Biochemist: The target is a coat protein from Leviviricetes, with this sequence: MAFADPQSVTINAVVTSLPRTSAGTNGGAFGTADGITKLSVSHAYGKRTRRSARIDFQKIAADTYNPTLNVKSSMSAYIVVDIPVTGFTITEQKYIVDALTLYLSASSGARTTQLLGGEV

The starting minibinder is: SLLERVLSATFSGDDGSAYVFLFVFASPDDDDGERADQIFDELWDAYAETDGDEEALAEFMEKLMERMRE

The predicted pose of the binder on its target:
Amino acid sequence: MAFADPQSVTINAVVTSLPRTSAGTNGGAFGTADGITKLSVSHAYGKRTRRSARIDFQKIAADTYNPTLNVKSSMSAYIVVDIPVTGFTITEQKYIVDALTLYLSASSGARTTQLLGGEV
Amino acid sequence: SLLERVLSATFSGDDGSAYVFLFVFASPDDDDGERADQIFDELWDAYAETDGDEEALAEFMEKLMERMRE
């Protein structure tokens, strides 16, 4: 089974539909036509397996020094799962991934805010 | 400037360790995202050949940060 077309993401309470833009054996991408928001899924196989899901976002704002110009800034956030070929079932892998995502999202994302602020 | 934040969780089993990373990169130039991906993939292959060695993981993370600043 493949990821559905379209996917969607919610950024600051805004739901954005992301139509598929590419598909391959080990990767797929989704995004808006203007390229502002993208979602990518990929896999790499070898002695270890790597799986990732990634959101890319562009922010466009007026230049501080010349407000008739626009400046693009980009940000990427992605989770990478690095697992041995054997030893963990898919269910066990999900428990581990869920632990991290819940840790970050709990308490209205307070841990995510701390991380982005540079706390250790 | 490039912003980089990494959080990881490690889970150990009899056949090795599993790692889950969160990476956050921010760039003032939209071209840096694709370059960051290429750097990540190049460094990952060397680490992955060690089958999850902790010293190799530390080296991967150090080189990743070093290359991202280039």

Structural biologist: Every structure and binding change we discuss comes from a model's predictions, and none has been measured.

Biochemist: What does W44→L do in the binder's helix?

Structural biologist: It is predicted to diminish binding. W44 lies against the target's R50 and D82, and with leucine the model cannot place the binder reliably. A broad ring can cover the stem of an arginine, so leucine probably offers too little surface. The starting design remains the baseline.

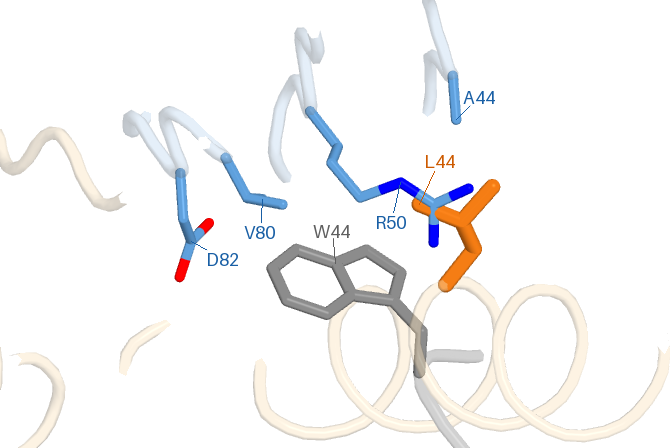
W44→L overlaid on the baseline pose near target R50, V80 and D82, with the old side chain gray, the new one orange and target residues blue. The close-ups each come from a single predicted structure, whose polar contacts are dashed; the text counts only contacts that most of the models share.

Biochemist: How about F11→L + Y19→H?

Structural biologist: The pair is predicted to boost binding and becomes the baseline. In the binder's first strand, F11 rests on target I96, whereas L11 meets target F88, and binder A9 picks up I96. Position 19, in the second strand, keeps its backbone pairing with target D82, but histidine trades tyrosine's packing for a hydrogen bond to that acid. Binder V20 also shifts from target I79 to V81 and V97. Better nonpolar fit or the polar partner could be responsible, since the edits arrive together.

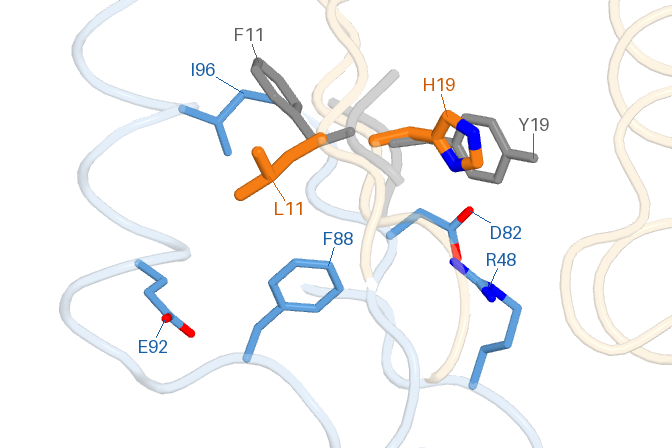
F11→L + Y19→H with target R48, D82, F88, E92 and I96.

Biochemist: And G52→N, in a binder loop?

Structural biologist: The model expects diminished binding, so G52 stays. Glycine only grazes target R48, and asparagine settles against it. However, binder H19 loses its side-chain hydrogen bond to target D82, while binder Y47 and D15 lose their packing with target D82 and G87, respectively. The flexibility of glycine may help those residues find their places.

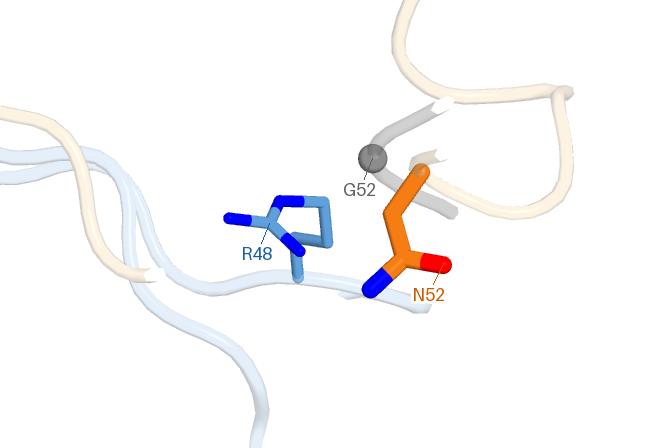
G52→N beside target R48.

Biochemist: What comes of V6→P + L22→F + F25→L + E49→K?

Structural biologist: Predicted binding is diminished, and all four are dropped. In the second strand, F22 adds target A77 and L115 to the L104 contact, and L25 keeps the contacts F25 had. But P6 gives up valine's faint touch on target L115, and binder R5 and L7 lose L115 too, perhaps because proline distorts the first strand. In the helix, E49 has a salt bridge and a backbone hydrogen bond with target K47. Lysine loses both and puts like charges close together. No single edit can be blamed.

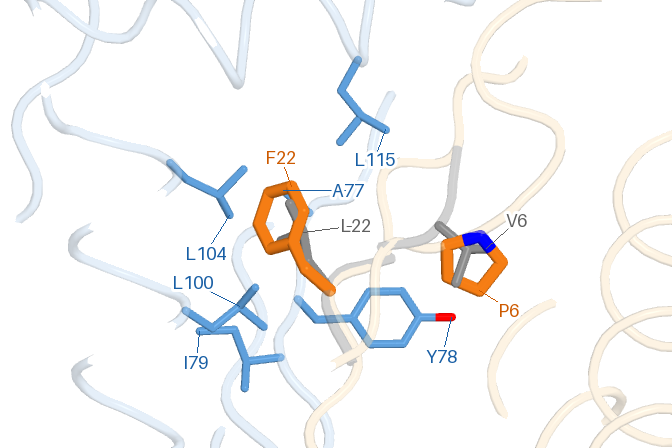
V6→P and L22→F with target A77, Y78, I79, L100, L104 and L115.

Biochemist: Take F40→S, in the helix.

Structural biologist: That is also expected to diminish binding, and the baseline keeps F40. Its ring covers target R50 and Y78, while the serine candidate has no dependable docked arrangement. A small polar group presumably leaves a gap where the helix meets the target's sheet.

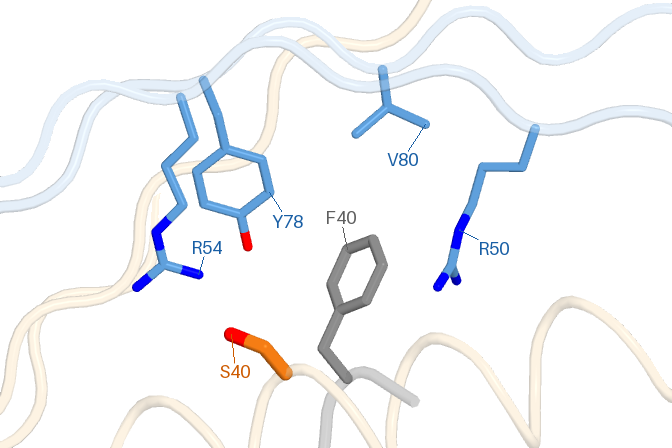
F40→S overlaid on the baseline pose near target R50, R54, Y78 and V80.

Biochemist: What happens with L11→A?

Structural biologist: Predicted binding diminishes sharply, so L11 stays. Leucine reaches target F88, but with alanine the model is unsure where the binder sits. Phenylalanine and leucine both support a defined complex, which suggests this position needs more nonpolar bulk than a methyl group.

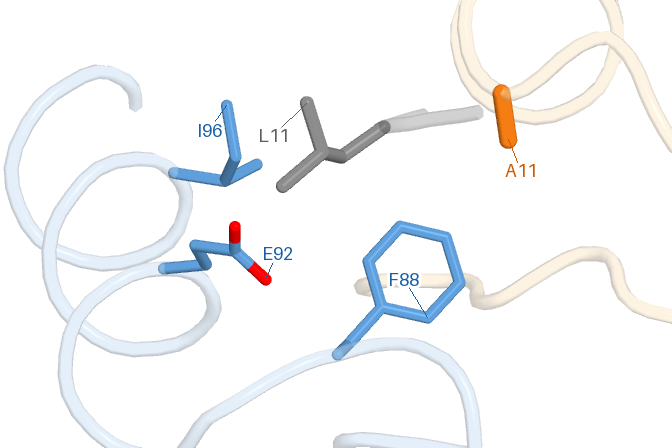
L11→A with target F88, E92 and I96.

Biochemist: And A26→G, in the second strand?

Structural biologist: Predicted binding is essentially unchanged. Alanine leans on target M75, whereas glycine only brushes S74 and M75. That small contact seems to contribute little. The baseline retains A26.

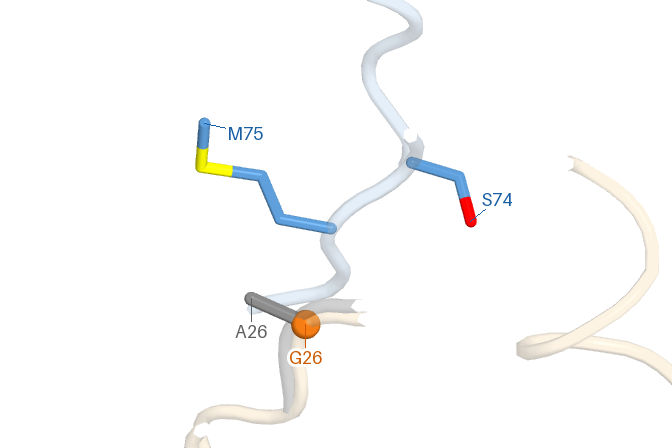
A26→G beside target S74 and M75.

Biochemist: How does A18→L fare in the same strand?

Structural biologist: It leaves predicted binding about level, and A18 stays. Leucine keeps alanine's contacts with target I83 and F88 and extends to Q93, while binder V24 loses target A77. There appears to be room for a larger side chain, with no net reward for filling it.

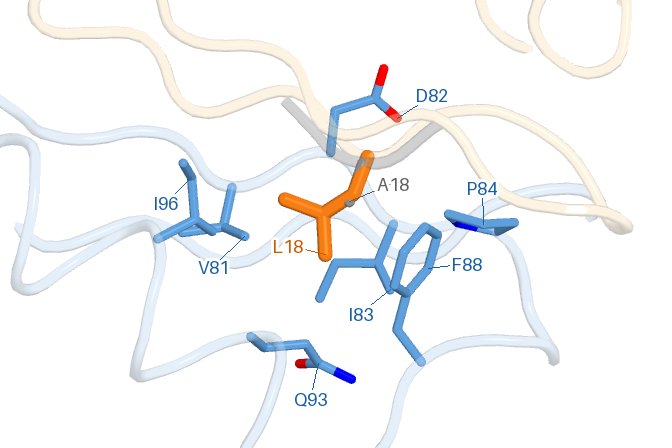
A18→L among target I83, P84, F88, Q93 and I96.

Biochemist: What about F25→Q?

Structural biologist: This edit is predicted to boost binding and joins the baseline. The second strand still pairs its backbone with target S76. Phenylalanine's packing on target Y78 gives way to a hydrogen bond from glutamine to S76, so this spot may suit a polar partner better than a ring. Elsewhere, binder D51 gains target K47 and binder D15 loses target G87.

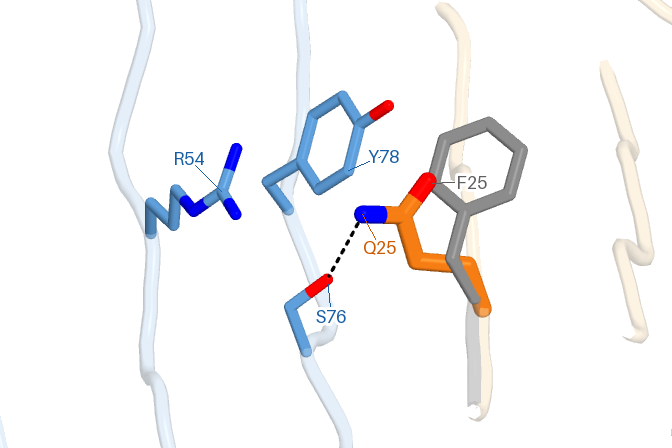
F25→Q with target R54, S76 and Y78.

Biochemist: Now consider L7→P + L22→F + F23→D + E49→P.

Structural biologist: The prediction is greatly diminished binding, so none is kept. The model finds no convincing complex. In the baseline, binder L7 nestles among target L100, Y103, L104 and L115, and binder L22 touches L104. Binder F23 covers target Y78 and V80, and binder E49 makes a backbone hydrogen bond with target K47. Prolines can disrupt both a strand and a helix, and aspartate puts a charge on a greasy surface. Any of these could matter, and the part played by F22 is unknown.

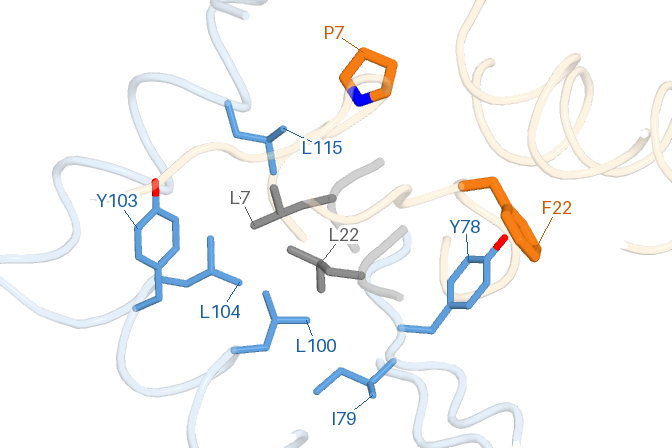
L7→P and L22→F overlaid on the baseline pose near target Y78, I79, L100, Y103, L104 and L115.

Biochemist: What does P28→R do, in the loop after the second strand?

Structural biologist: It gives a predicted boost in binding and is carried forward. Proline skims target V71, K72 and S73, and arginine merely skims the last two. Binder D15 regains target G87, far from the edit, but the contacts offer no clear explanation. Removing proline may relax the end of the strand.

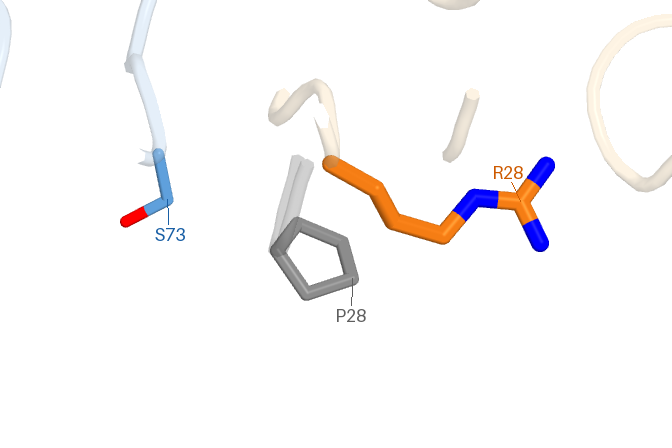
P28→R beside target S73.

Biochemist: How about W44→Y?

Structural biologist: Binding is predicted to diminish, so W44 remains. In this baseline, tryptophan spans target R50, V80 and D82. Tyrosine keeps R50 and D82 and adds a hydrogen bond to the latter, but loses V80. Binder F40 picks up V80, and there are small gains elsewhere, apparently without compensating. As with leucine, the likely shortfall is the breadth of the side chain.

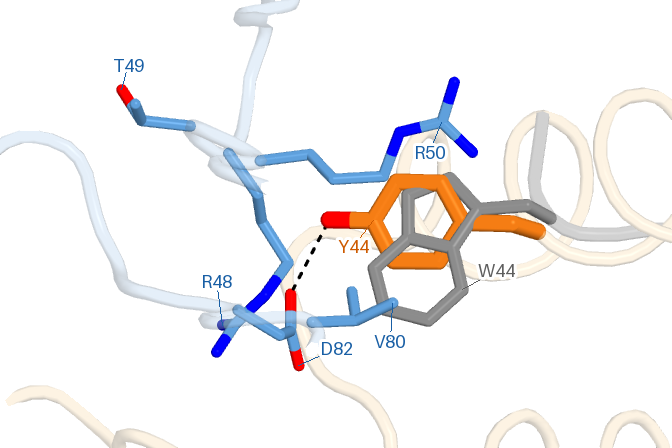
W44→Y with target R48, T49, R50, V80 and D82.

Biochemist: And R5→A, in the first strand?

Structural biologist: The model predicts boosted binding, and A5 enters the baseline. Arginine lies against target L115 and L116 and hydrogen-bonds to their backbone, while alanine keeps only the packing on L115. Binder S27 gains a hydrogen bond to target S74, but the local contacts don't account for the result. Possibly a long, charged side chain is costly to hold beside these leucines.

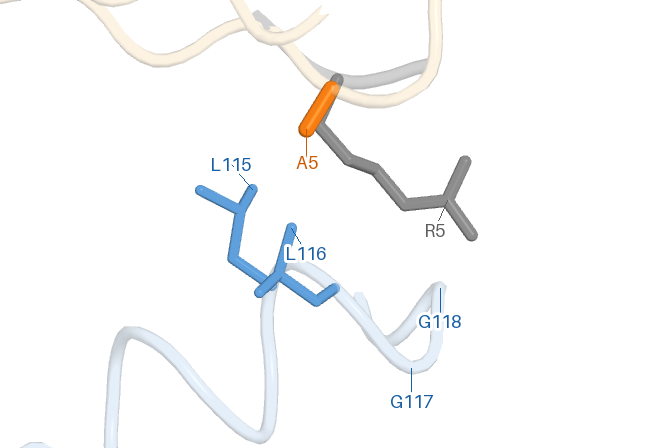
R5→A with target L115, L116, G117 and G118.

Biochemist: What is the effect of F23→M?

Structural biologist: It is predicted to diminish binding severely, so F23 stays. Methionine preserves the backbone pairing and packing with target Y78 but loses target V80. Binder F40 also comes away from Y78, although binder L22 gains target L104. I infer that the flat ring bridges Y78 and V80 and supports the neighboring helix in a way a flexible chain cannot.

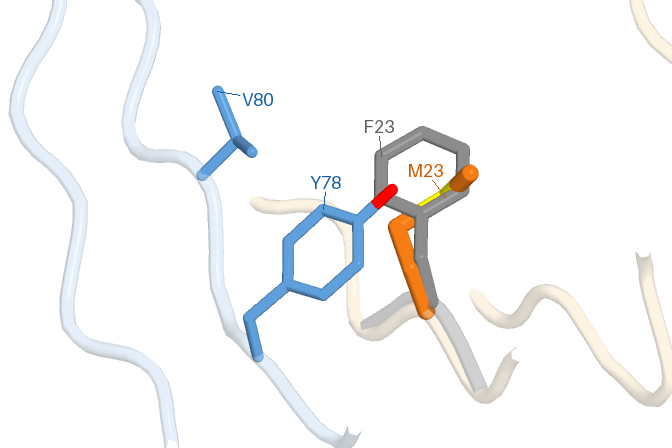
F23→M with target Y78 and V80.

Biochemist: Where does A9→V + D14→P + R28→N + D41→N lead?

Structural biologist: To a predicted boost in binding, and all four join the baseline. In the first strand, V9 adds target L100 to alanine's contact with I96. In the following loop, P14 rests on target G87 where aspartate had no consistent partner, and binder D15 gains target T86. N28 turns arginine's glancing contact into a hydrogen bond with target S73. In the helix, N41 replaces a salt bridge to target R50 with a hydrogen bond. Fuller packing and the new loop contacts are plausible contributors, but the credit belongs to the set.

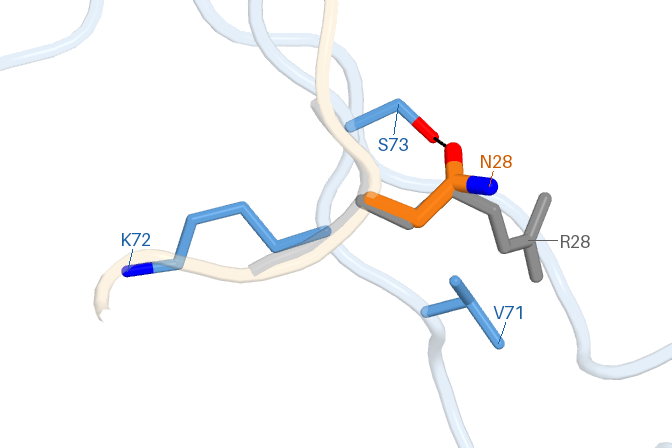
R28→N with target V71, K72 and S73.

Biochemist: What does W44→Y do on this baseline?

Structural biologist: Once more it diminishes predicted binding, and W44 is retained. Tyrosine again touches target R50 and hydrogen-bonds to D82 while losing V80. Binder F40 takes up V80 and binder Y47 gains contacts with target R48, evidently to little avail. The same result in two backgrounds strengthens the case for tryptophan's larger ring system.

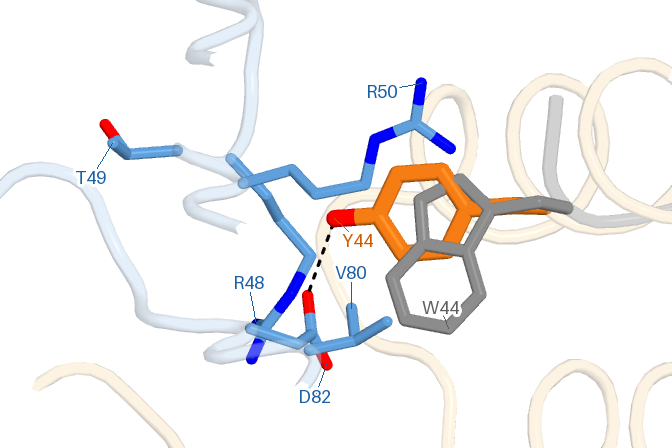
W44→Y on the updated baseline, with target R48, T49, R50, V80 and D82.

Biochemist: Which design is best overall?

Structural biologist: The current baseline, which is predicted to bind far better than the start and has a confidently modelled interface. It carries R5→A + A9→V + F11→L + D14→P + Y19→H + F25→Q + P28→N + D41→N.

Its sequence is: SLLEAVLSVTLSGPDGSAHVFLFVQASNDDDDGERADQIFNELWDAYAETDGDEEALAEFMEKLMERMRE

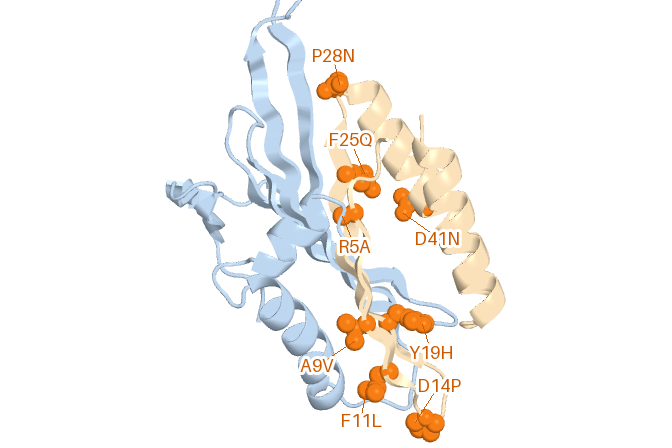
The final complex, with the target pale blue, the binder pale orange and side chains that differ from the start as orange spheres.

Biochemist: So what does this target want from a binder?

Structural biologist: The predictions favor a strand that extends the target's sheet, with binder positions 19, 21, 23, 25 and 27 pairing with the backbone of target D82, V80, Y78, S76 and S74. Over that sheet they favor large aromatics: binder F23 on target Y78 and V80, F40 on R50 and Y78, and W44 across R50, V80 and D82.

Nonpolar side chains at binder L7, V9, L11 and V20 cover a second patch, formed by target F88, I96, V97, L100, Y103 and L104. Around the edges, the favored design has a small residue at 5 and polar partners: binder H19 for target D82, Q25 for S76 or Y78, and N28 for S73. Of these, only A5 and Q25 have support from single edits. Binder positions 18 and 26 tolerate the size changes tried.

The predictions argue against shrinking binder F23, F40 or W44, cutting L11 to alanine, or replacing G52 with asparagine. Prolines in the first strand and the loss of E49 are suspect too, though they appear only in combinations. An added hydrogen bond is not expected to make up for lost aromatic coverage at W44.